Improving a designed minibinder against a DUF2513 domain-containing protein

The target is a DUF2513 domain-containing protein from Gammaproteobacteria.

Target sequence: MSDNIKKFDELVARIFEKLYSEFPKQVVLNPCELMDCEGEPSTDCAGGFIDPLSKEENEFFSYTLSWLYESGYLIGKFGGAWNSRMTLSLQGLQLLKSVPSSVESNETLGEQLKDAVKKGSKESAANLVREALNANNIMNLLASVFN

Starting binder, the first running best: SNEEVVGESDNFRVKLVREAKVGGYLAVKVRVEDLREGGTYEVIAFLDAKDRLWMRIESYYNPDGEEEPYFISDEDYMEIHRMLKSVVRRRRDQ

In silico complex, binder last:
Amino acid sequence: MSDNIKKFDELVARIFEKLYSEFPKQVVLNPCELMDCEGEPSTDCAGGFIDPLSKEENEFFSYTLSWLYESGYLIGKFGGAWNSRMTLSLQGLQLLKSVPSSVESNETLGEQLKDAVKKGSKESAANLVREALNANNIMNLLASVFN
Amino acid sequence: SNEEVVGESDNFRVKLVREAKVGGYLAVKVRVEDLREGGTYEVIAFLDAKDRLWMRIESYYNPDGEEEPYFISDEDYMEIHRMLKSVVRRRRDQ
């Protein structure tokens, strides 16, 4: 499968888990935390920002966050990789509060995602995101067809 | 046409607004009337291939029929979810 789509799903899972766990707080997102990147933001002697991310990592985080924001899953202030403050939109919150299990589990998607992230299971977290985003796309189609 | 009552509990009455098959999934739009307070949710739902119900509340109308922001308790959300899973499953199987 495409490596970038797998990386996207994994990052979205981390973003969603973070925002779900802190809802309704507007969260300053830390890309190093969310992508498990080494290093910390710092400044040089002239006060210039030293980005611990590679150009590719910065762009990947920024594009992923932009996609979530423009797709309506997040609200807040988009400011690229380091200056964004976000919380879940109504659409994002409702998605994560859904109960997609066919068994008698009472866990919401958000709780399942939290558990997967805590266990470090990137594949499980990415799979939950893929299924949730697909289901939401189906819901958007249905809303259009029914209206 | 006529809105068919497709589910009822002590708290909610579910009326079918539309039914469709999209991509092999059976999907519904329903009105869920809150019998306690008189408001109505409009909800869409479908069963996926793994027999999981996905639902989304699209709108809420107060007893006067005016759309307004909604708030739903976890208990009410879960009751509606259970009712809709039963409704969609029965209609899929028939």
């Amino acid at each position: 499968m495409s490596d970038n789509i797998k990386k996207f799903d994994e990052l979205v899972a981390r973003i969603f888990e973070k925002l779900y766990s802190e809802f309704p707080k507007q969260v300053v997102l830390n890309p190093c935390e969310l992508m498990d990147c080494e290093g910390e933001p710092s400044t040089d002697c002239a006060g210039g920002f030293i980005d611990p991310l590679s150009k590719e990592e910065n762009e990947f985080f920024s594009y992923t966050l932009s996609w979530l924001y423009e797709s309506g899953y997040l609200i807040g202030k988009f400011g690229g990789a380091w200056n964004s403050r976000m919380t879940l939109s109504l659409q994002g919150l409702q998605l994560l509060k859904s109960v997609p299990s066919s068994v008698e589990s009472n866990e919401t998607l958000g709780e399942q995602l939290k558990d997967a992230v805590k266990k470090g299971s990137k594949e499980s977290a990415a799979n939950l995101v893929r299924e949730a985003l697909n289901a939401n796309n189906i819901m958007n189609l249905l809303a259009s067809v029914f209206n | 046409s006529n809105e068919e009552v497709v589910g009822e509990s002590d708290n909610f009455r579910v009326k079918l607004v539309r039914e469709a098959k999209v991509g092999g999934y059976l999907a519904v739009k329903v009105r869920v009337e809150d019998l306690r307070e008189g408001g109505t949710y409009e909800v869409i739902a479908f069963l996926d291939a793994k027999d999981r119900l996905w639902m989304r509340i699209e709108s809420y109308y107060n007893p006067d029929g005016e759309e307004e922001p909604y708030f739903i308790s976890d208990e009410d959300y879960m009751e509606i979810h259970r009712m809709l899973k039963s409704v969609v499953r029965r209609r899929r199987d028939q």

The structures and binding outcomes described here were all computed, the outcomes from predicted interface scores, and none has been measured, so whether any of these designs really binds is unknown.

The first variant, F46V/R52K, changed two neighboring strands of the binder, and its predicted affinity was much lower than that of the starting design, which stayed the running best. F46 had lain against the target's A135, I138, M139 and L142, whereas V46 reached only I138. K52 kept the salt bridge to the target's E131 but lost R52's hydrogen bond to the backbone of P100 and its contacts with P100, S101 and S102. The smaller valine probably filled the hydrophobic site less well, though the two replacements were not separated.

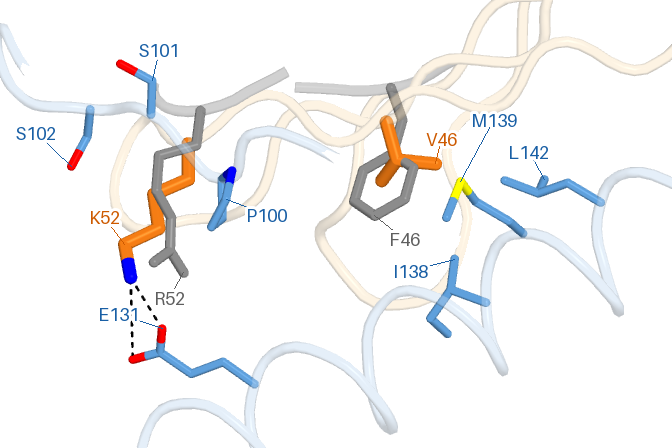
Binder replacements F46V and R52K, with old side chains gray, new ones orange, and the target's P100, S101, S102, E131, I138, M139 and L142 blue. Dashes in these pictures mark polar contacts in a single prediction; some don't hold up in repeat predictions, and the text doesn't count them.

The next variant, F46V/R56V, paired the same valine with a change on strand 5. Predicted affinity was again much lower, and the starting design was kept. R56 had hydrogen-bonded to the target's N136 and N140 and to the backbone of M139. Valine has no polar side-chain group to replace those bonds, which may have contributed, but neither new residue was placed reliably enough to read its contacts.

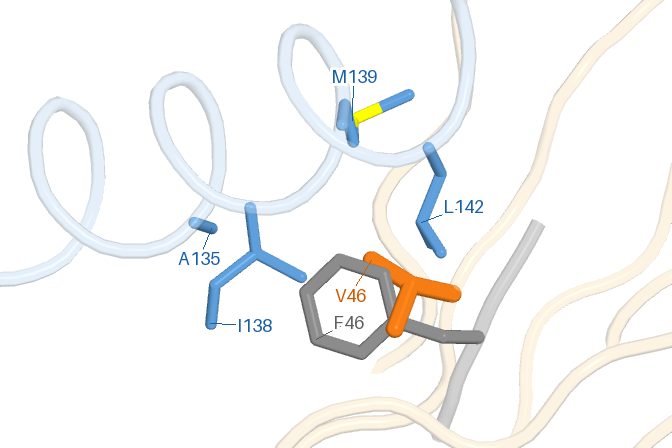
Binder replacement F46V beside the target's A135, I138, M139 and L142.

A27M/D74E joined a change on strand 3 to one at the start of the binder's helix. This variant had lower predicted affinity, and the running best did not change. A27 had touched the target's L142 and F146, while M27 touched only L142. E74 kept the negative charge of D74, yet the salt bridge to the target's K97 was gone and only a marginal contact remained. The longer methionine may have fitted poorly where a small alanine had sat, but the pair leaves the cause open.

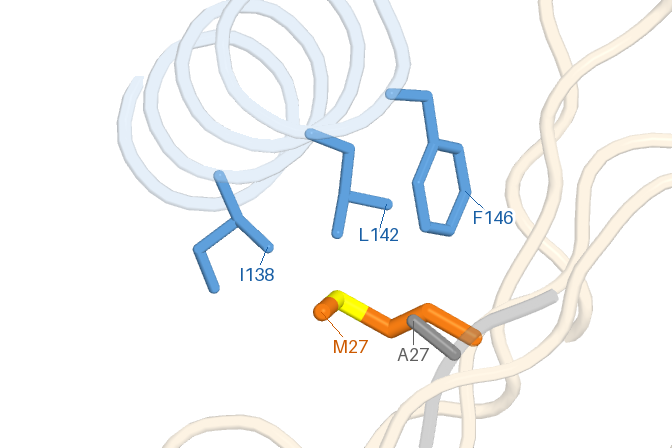
Binder replacement A27M beside the target's I138, L142 and F146.

With A45P/F46V, two adjacent residues on strand 4 changed, and predicted affinity was much lower, so the starting design carried on. V46 held I138 and M139 this time but lost A135 and L142. A45 had only grazed M139, and P45 made no lasting contact. Here too the loss of phenylalanine's bulk is a plausible cause, although proline, which lacks a backbone NH, may also have disturbed the strand.

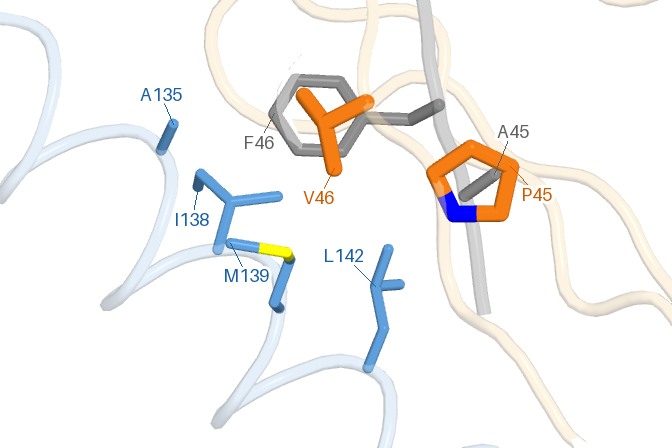
Binder replacements A45P and F46V beside the target's A135, I138, M139 and L142.

L53W/R56H altered two positions on strand 5. Much lower predicted affinity followed, and this variant was also set aside. L53 had made slight contact with the target's V99 and P100, and R56 had held its hydrogen bonds to N136, N140 and the backbone of M139. The model placed neither W53 nor H56 with confidence. Histidine is shorter than arginine and may not have replaced those bonds, but the contacts cannot settle it.

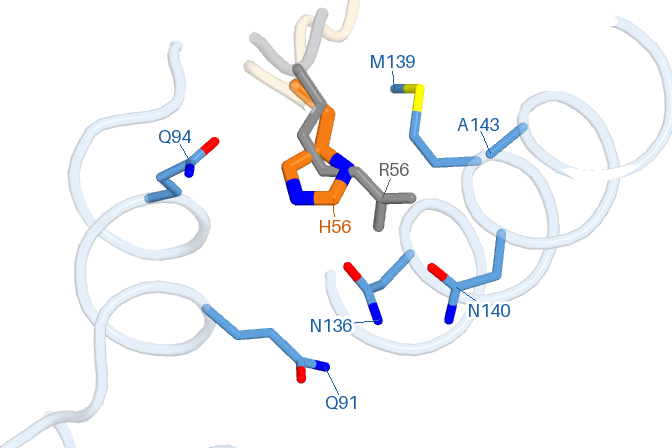
Binder replacement R56H beside the target's Q91, Q94, N136, M139, N140 and A143.

E19Q/A27R changed strands 2 and 3, near the target's F146. Predicted affinity fell to a much lower level, leaving the starting design in place. E19 had only skimmed F146, while A27 had rested against L142 and F146. Neither new side chain had a dependable position. A large, charged arginine facing two hydrophobic residues is a likely source of trouble, though E19Q came with it.

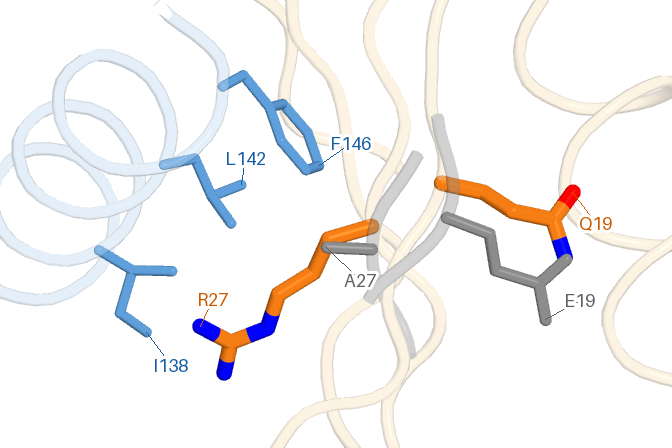
Binder replacements E19Q and A27R beside the target's I138, L142 and F146.

G23E/Y77F combined a loop change with one on the helix, and its predicted affinity was higher. Both replacements were carried forward in a new running best. G23 had made no lasting contact, and E23 came lightly against the target's L141. Y77 had touched S98, whereas F77, which lacks tyrosine's hydroxyl, lay against Q94 and K97. The binder's W54 also gained contacts with L95 and S98. These added contacts may have helped, but no variant shows which replacement mattered.

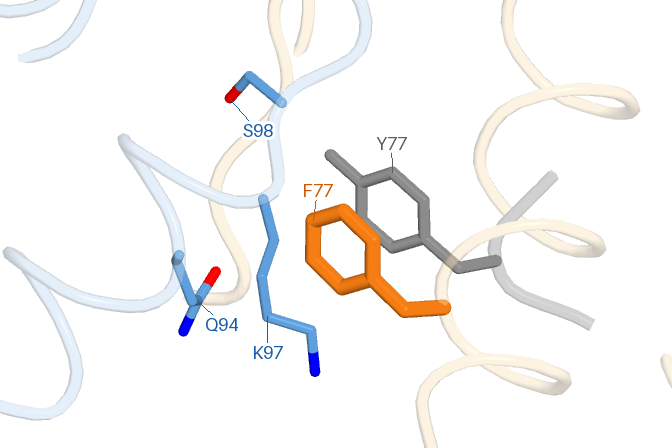
Binder replacement Y77F beside the target's Q94, K97 and S98.

Built on that design, L53F/H81Q also gave higher predicted affinity and became the running best. F53 formed a backbone-to-backbone hydrogen bond with the target's P100, where L53 had only brushed V99. H81 had touched V99; Q81 touched both S98 and V99, and its side chain hydrogen-bonded to the backbone of V99. Glutamine's polar side chain suits an exposed backbone, a reasonable but untested explanation, since some contacts from V22 and I44 were lost at the same time.

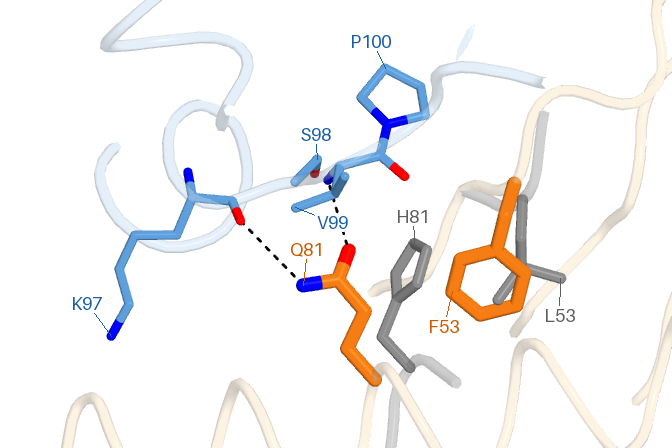
Binder replacements L53F and H81Q beside the target's K97, S98, V99 and P100.

V28Y/D74N followed, with higher predicted affinity once more, and both replacements joined the running best. Y28 made the same faint contact with the target's F146 as V28 had. N74 still touched K97 but, being uncharged, gave up D74's salt bridge. V22 regained L141 and L142 and added V145, while I44 lost F146. The direct contacts of the two new residues do not explain the gain.

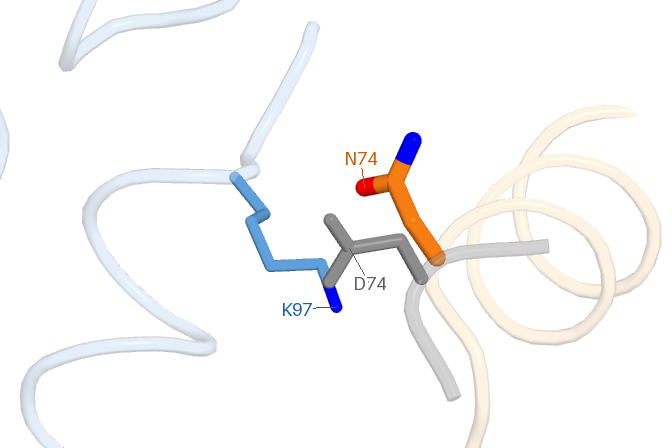
Binder replacement D74N beside the target's K97.

R56Q/R89Q removed two positive charges from the binder, one on strand 5 and one on the helix. Its predicted affinity was lower, so the running best kept both arginines. Q56 still touched the target's M139 but lost the hydrogen bonds to N136, N140 and the M139 backbone. Q89 had only a trace of R89's contact with S102. Glutamine is polar but shorter than arginine, which may be why the bonds at position 56 were not kept.

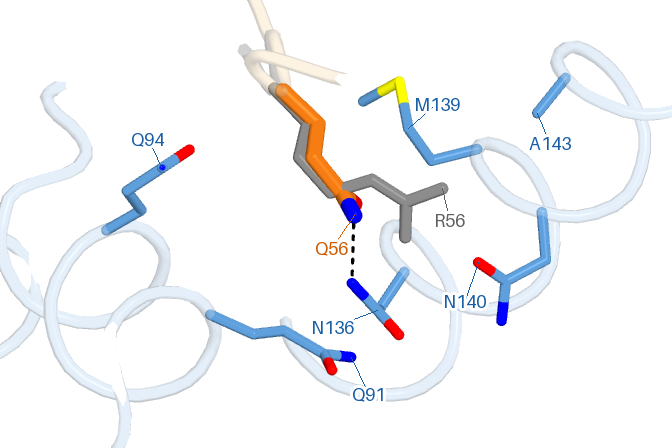
Binder replacement R56Q beside the target's Q91, Q94, N136, M139, N140 and A143.

In E23F/W54Q, one residue became aromatic and another stopped being so. Predicted affinity was much lower, and neither replacement was kept. F23 stayed against the target's L141, just as E23 had. W54 had spanned L95, S98, P100, A132 and A135, but Q54 reached only A135. Losing the broad aromatic surface of tryptophan is the likelier cause, although the variant did not test W54Q alone.

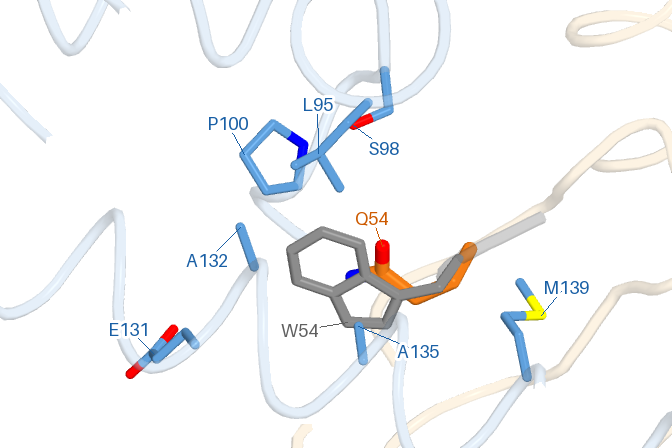
Binder replacement W54Q beside the target's L95, S98, P100, E131, A132, A135 and M139.

E23K/R56E reversed the charge at both positions, and predicted affinity was lower. The running best stood. K23 kept the contact with L141. E56 still met M139 but formed none of the hydrogen bonds that R56 had made to N136, N140 and the M139 backbone. A shorter, negatively charged side chain appears to be a poor stand-in for arginine here, with the usual caution that E23K was present too.

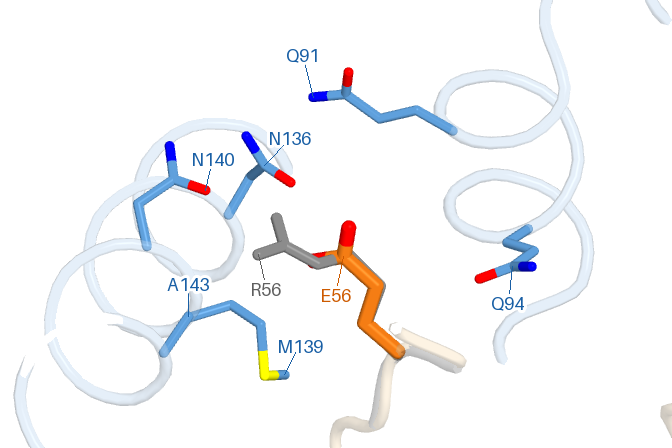
Binder replacement R56E beside the target's Q91, Q94, N136, M139, N140 and A143.

I57H/S73Y changed the end of strand 5 and a loop. The result was much lower predicted affinity, and the variant was dropped. H57 kept the backbone hydrogen bond to the target's Q94 and even added one from its side chain. Y73 lost the slight contact S73 had made with K97, and W54 lost S98. These small losses do not account for so large a drop.

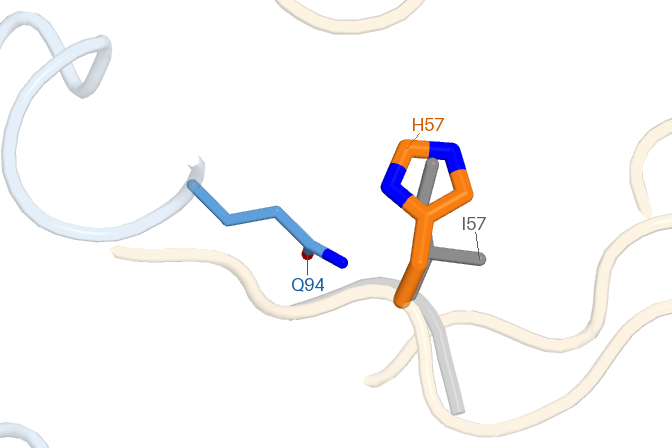
Binder replacement I57H beside the target's Q94.

M78L/K85L put leucine at two helix positions, and predicted affinity was much lower, so the running best was retained. K85 had hydrogen-bonded to the backbone of the target's V99; L85, with no polar group on its side chain, made no steady contact. L78 kept only a light touch on V99. The hydrogen bonds of F53 to P100 and of Q81 to the backbone of K97 also disappeared. Losing lysine's polar end may have contributed, but the replacements were not separated.

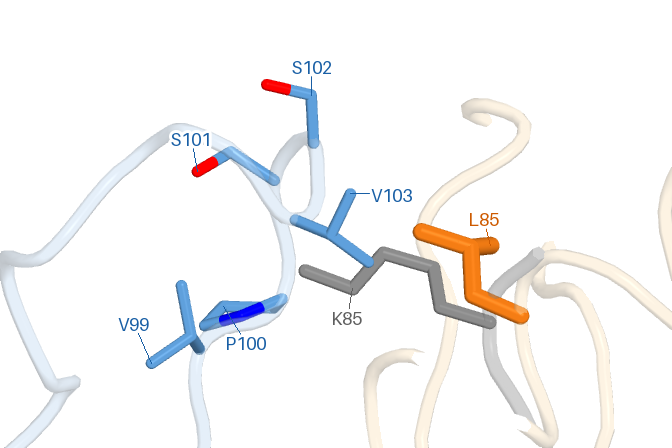
Binder replacement K85L beside the target's V99, P100, S101, S102 and V103.

R56W/S73Y tried a large aromatic residue in place of the strand 5 arginine. Its predicted affinity was much lower, and the running best was unchanged. W56 touched Q91 and M139 but made none of R56's hydrogen bonds to N136, N140 and the M139 backbone. Y73 again had no steady contact, and F53 lost its backbone bond to P100. Bulk alone seems not to replace arginine's polar contacts, though S73Y may have added to the loss.

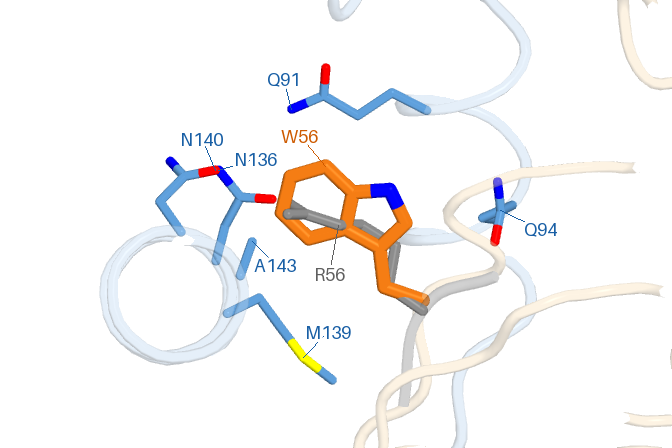
Binder replacement R56W beside the target's Q91, Q94, N136, M139, N140 and A143.

The best design overall was therefore the V28Y/D74N variant, which also carried G23E, Y77F, L53F and H81Q. Its predicted affinity was much higher than that of the starting design.

Final binder: SNEEVVGESDNFRVKLVREAKVEGYLAYKVRVEDLREGGTYEVIAFLDAKDRFWMRIESYYNPDGEEEPYFISNEDFMEIQRMLKSVVRRRRDQ

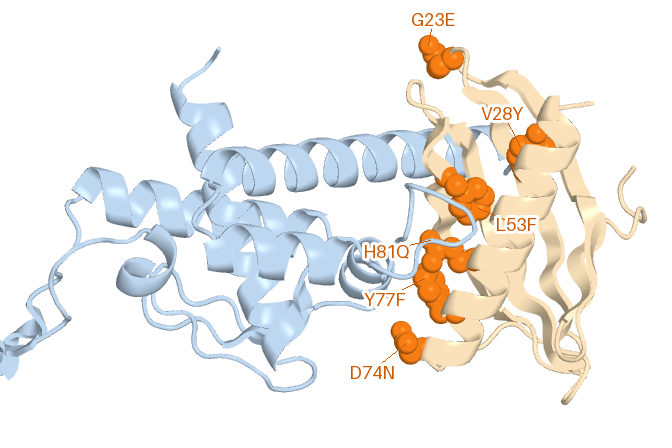
The whole final complex, with the target pale blue, the binder pale orange, and the side chains that differ from the start shown as orange spheres.

For this target, the predictions favor a binder with a hydrophobic center and polar contacts around it. At position 46 they favor phenylalanine, against the target's A135, I138, M139 and L142; every variant with valine there did much worse. At 54 they favor tryptophan's wide surface, and at 27 a small alanine beside L142 and F146, rather than methionine or arginine. At 56 they favor arginine, which bonds to N136, N140 and the M139 backbone; valine, histidine, glutamine, glutamate and tryptophan all came with lower predicted affinity. Polar side chains at 81 and 85 suit the exposed backbone around K97 and V99, and arginine at 52 pairs with E131. The salt bridge from position 74 to K97 looks dispensable, since asparagine sat there in the best design. It seems wise to avoid shrinking the hydrophobic contacts, placing charge against L142 and F146, or giving up the arginine at 56. All of these lessons come from paired replacements, so each remains a likely reading, not an isolated effect.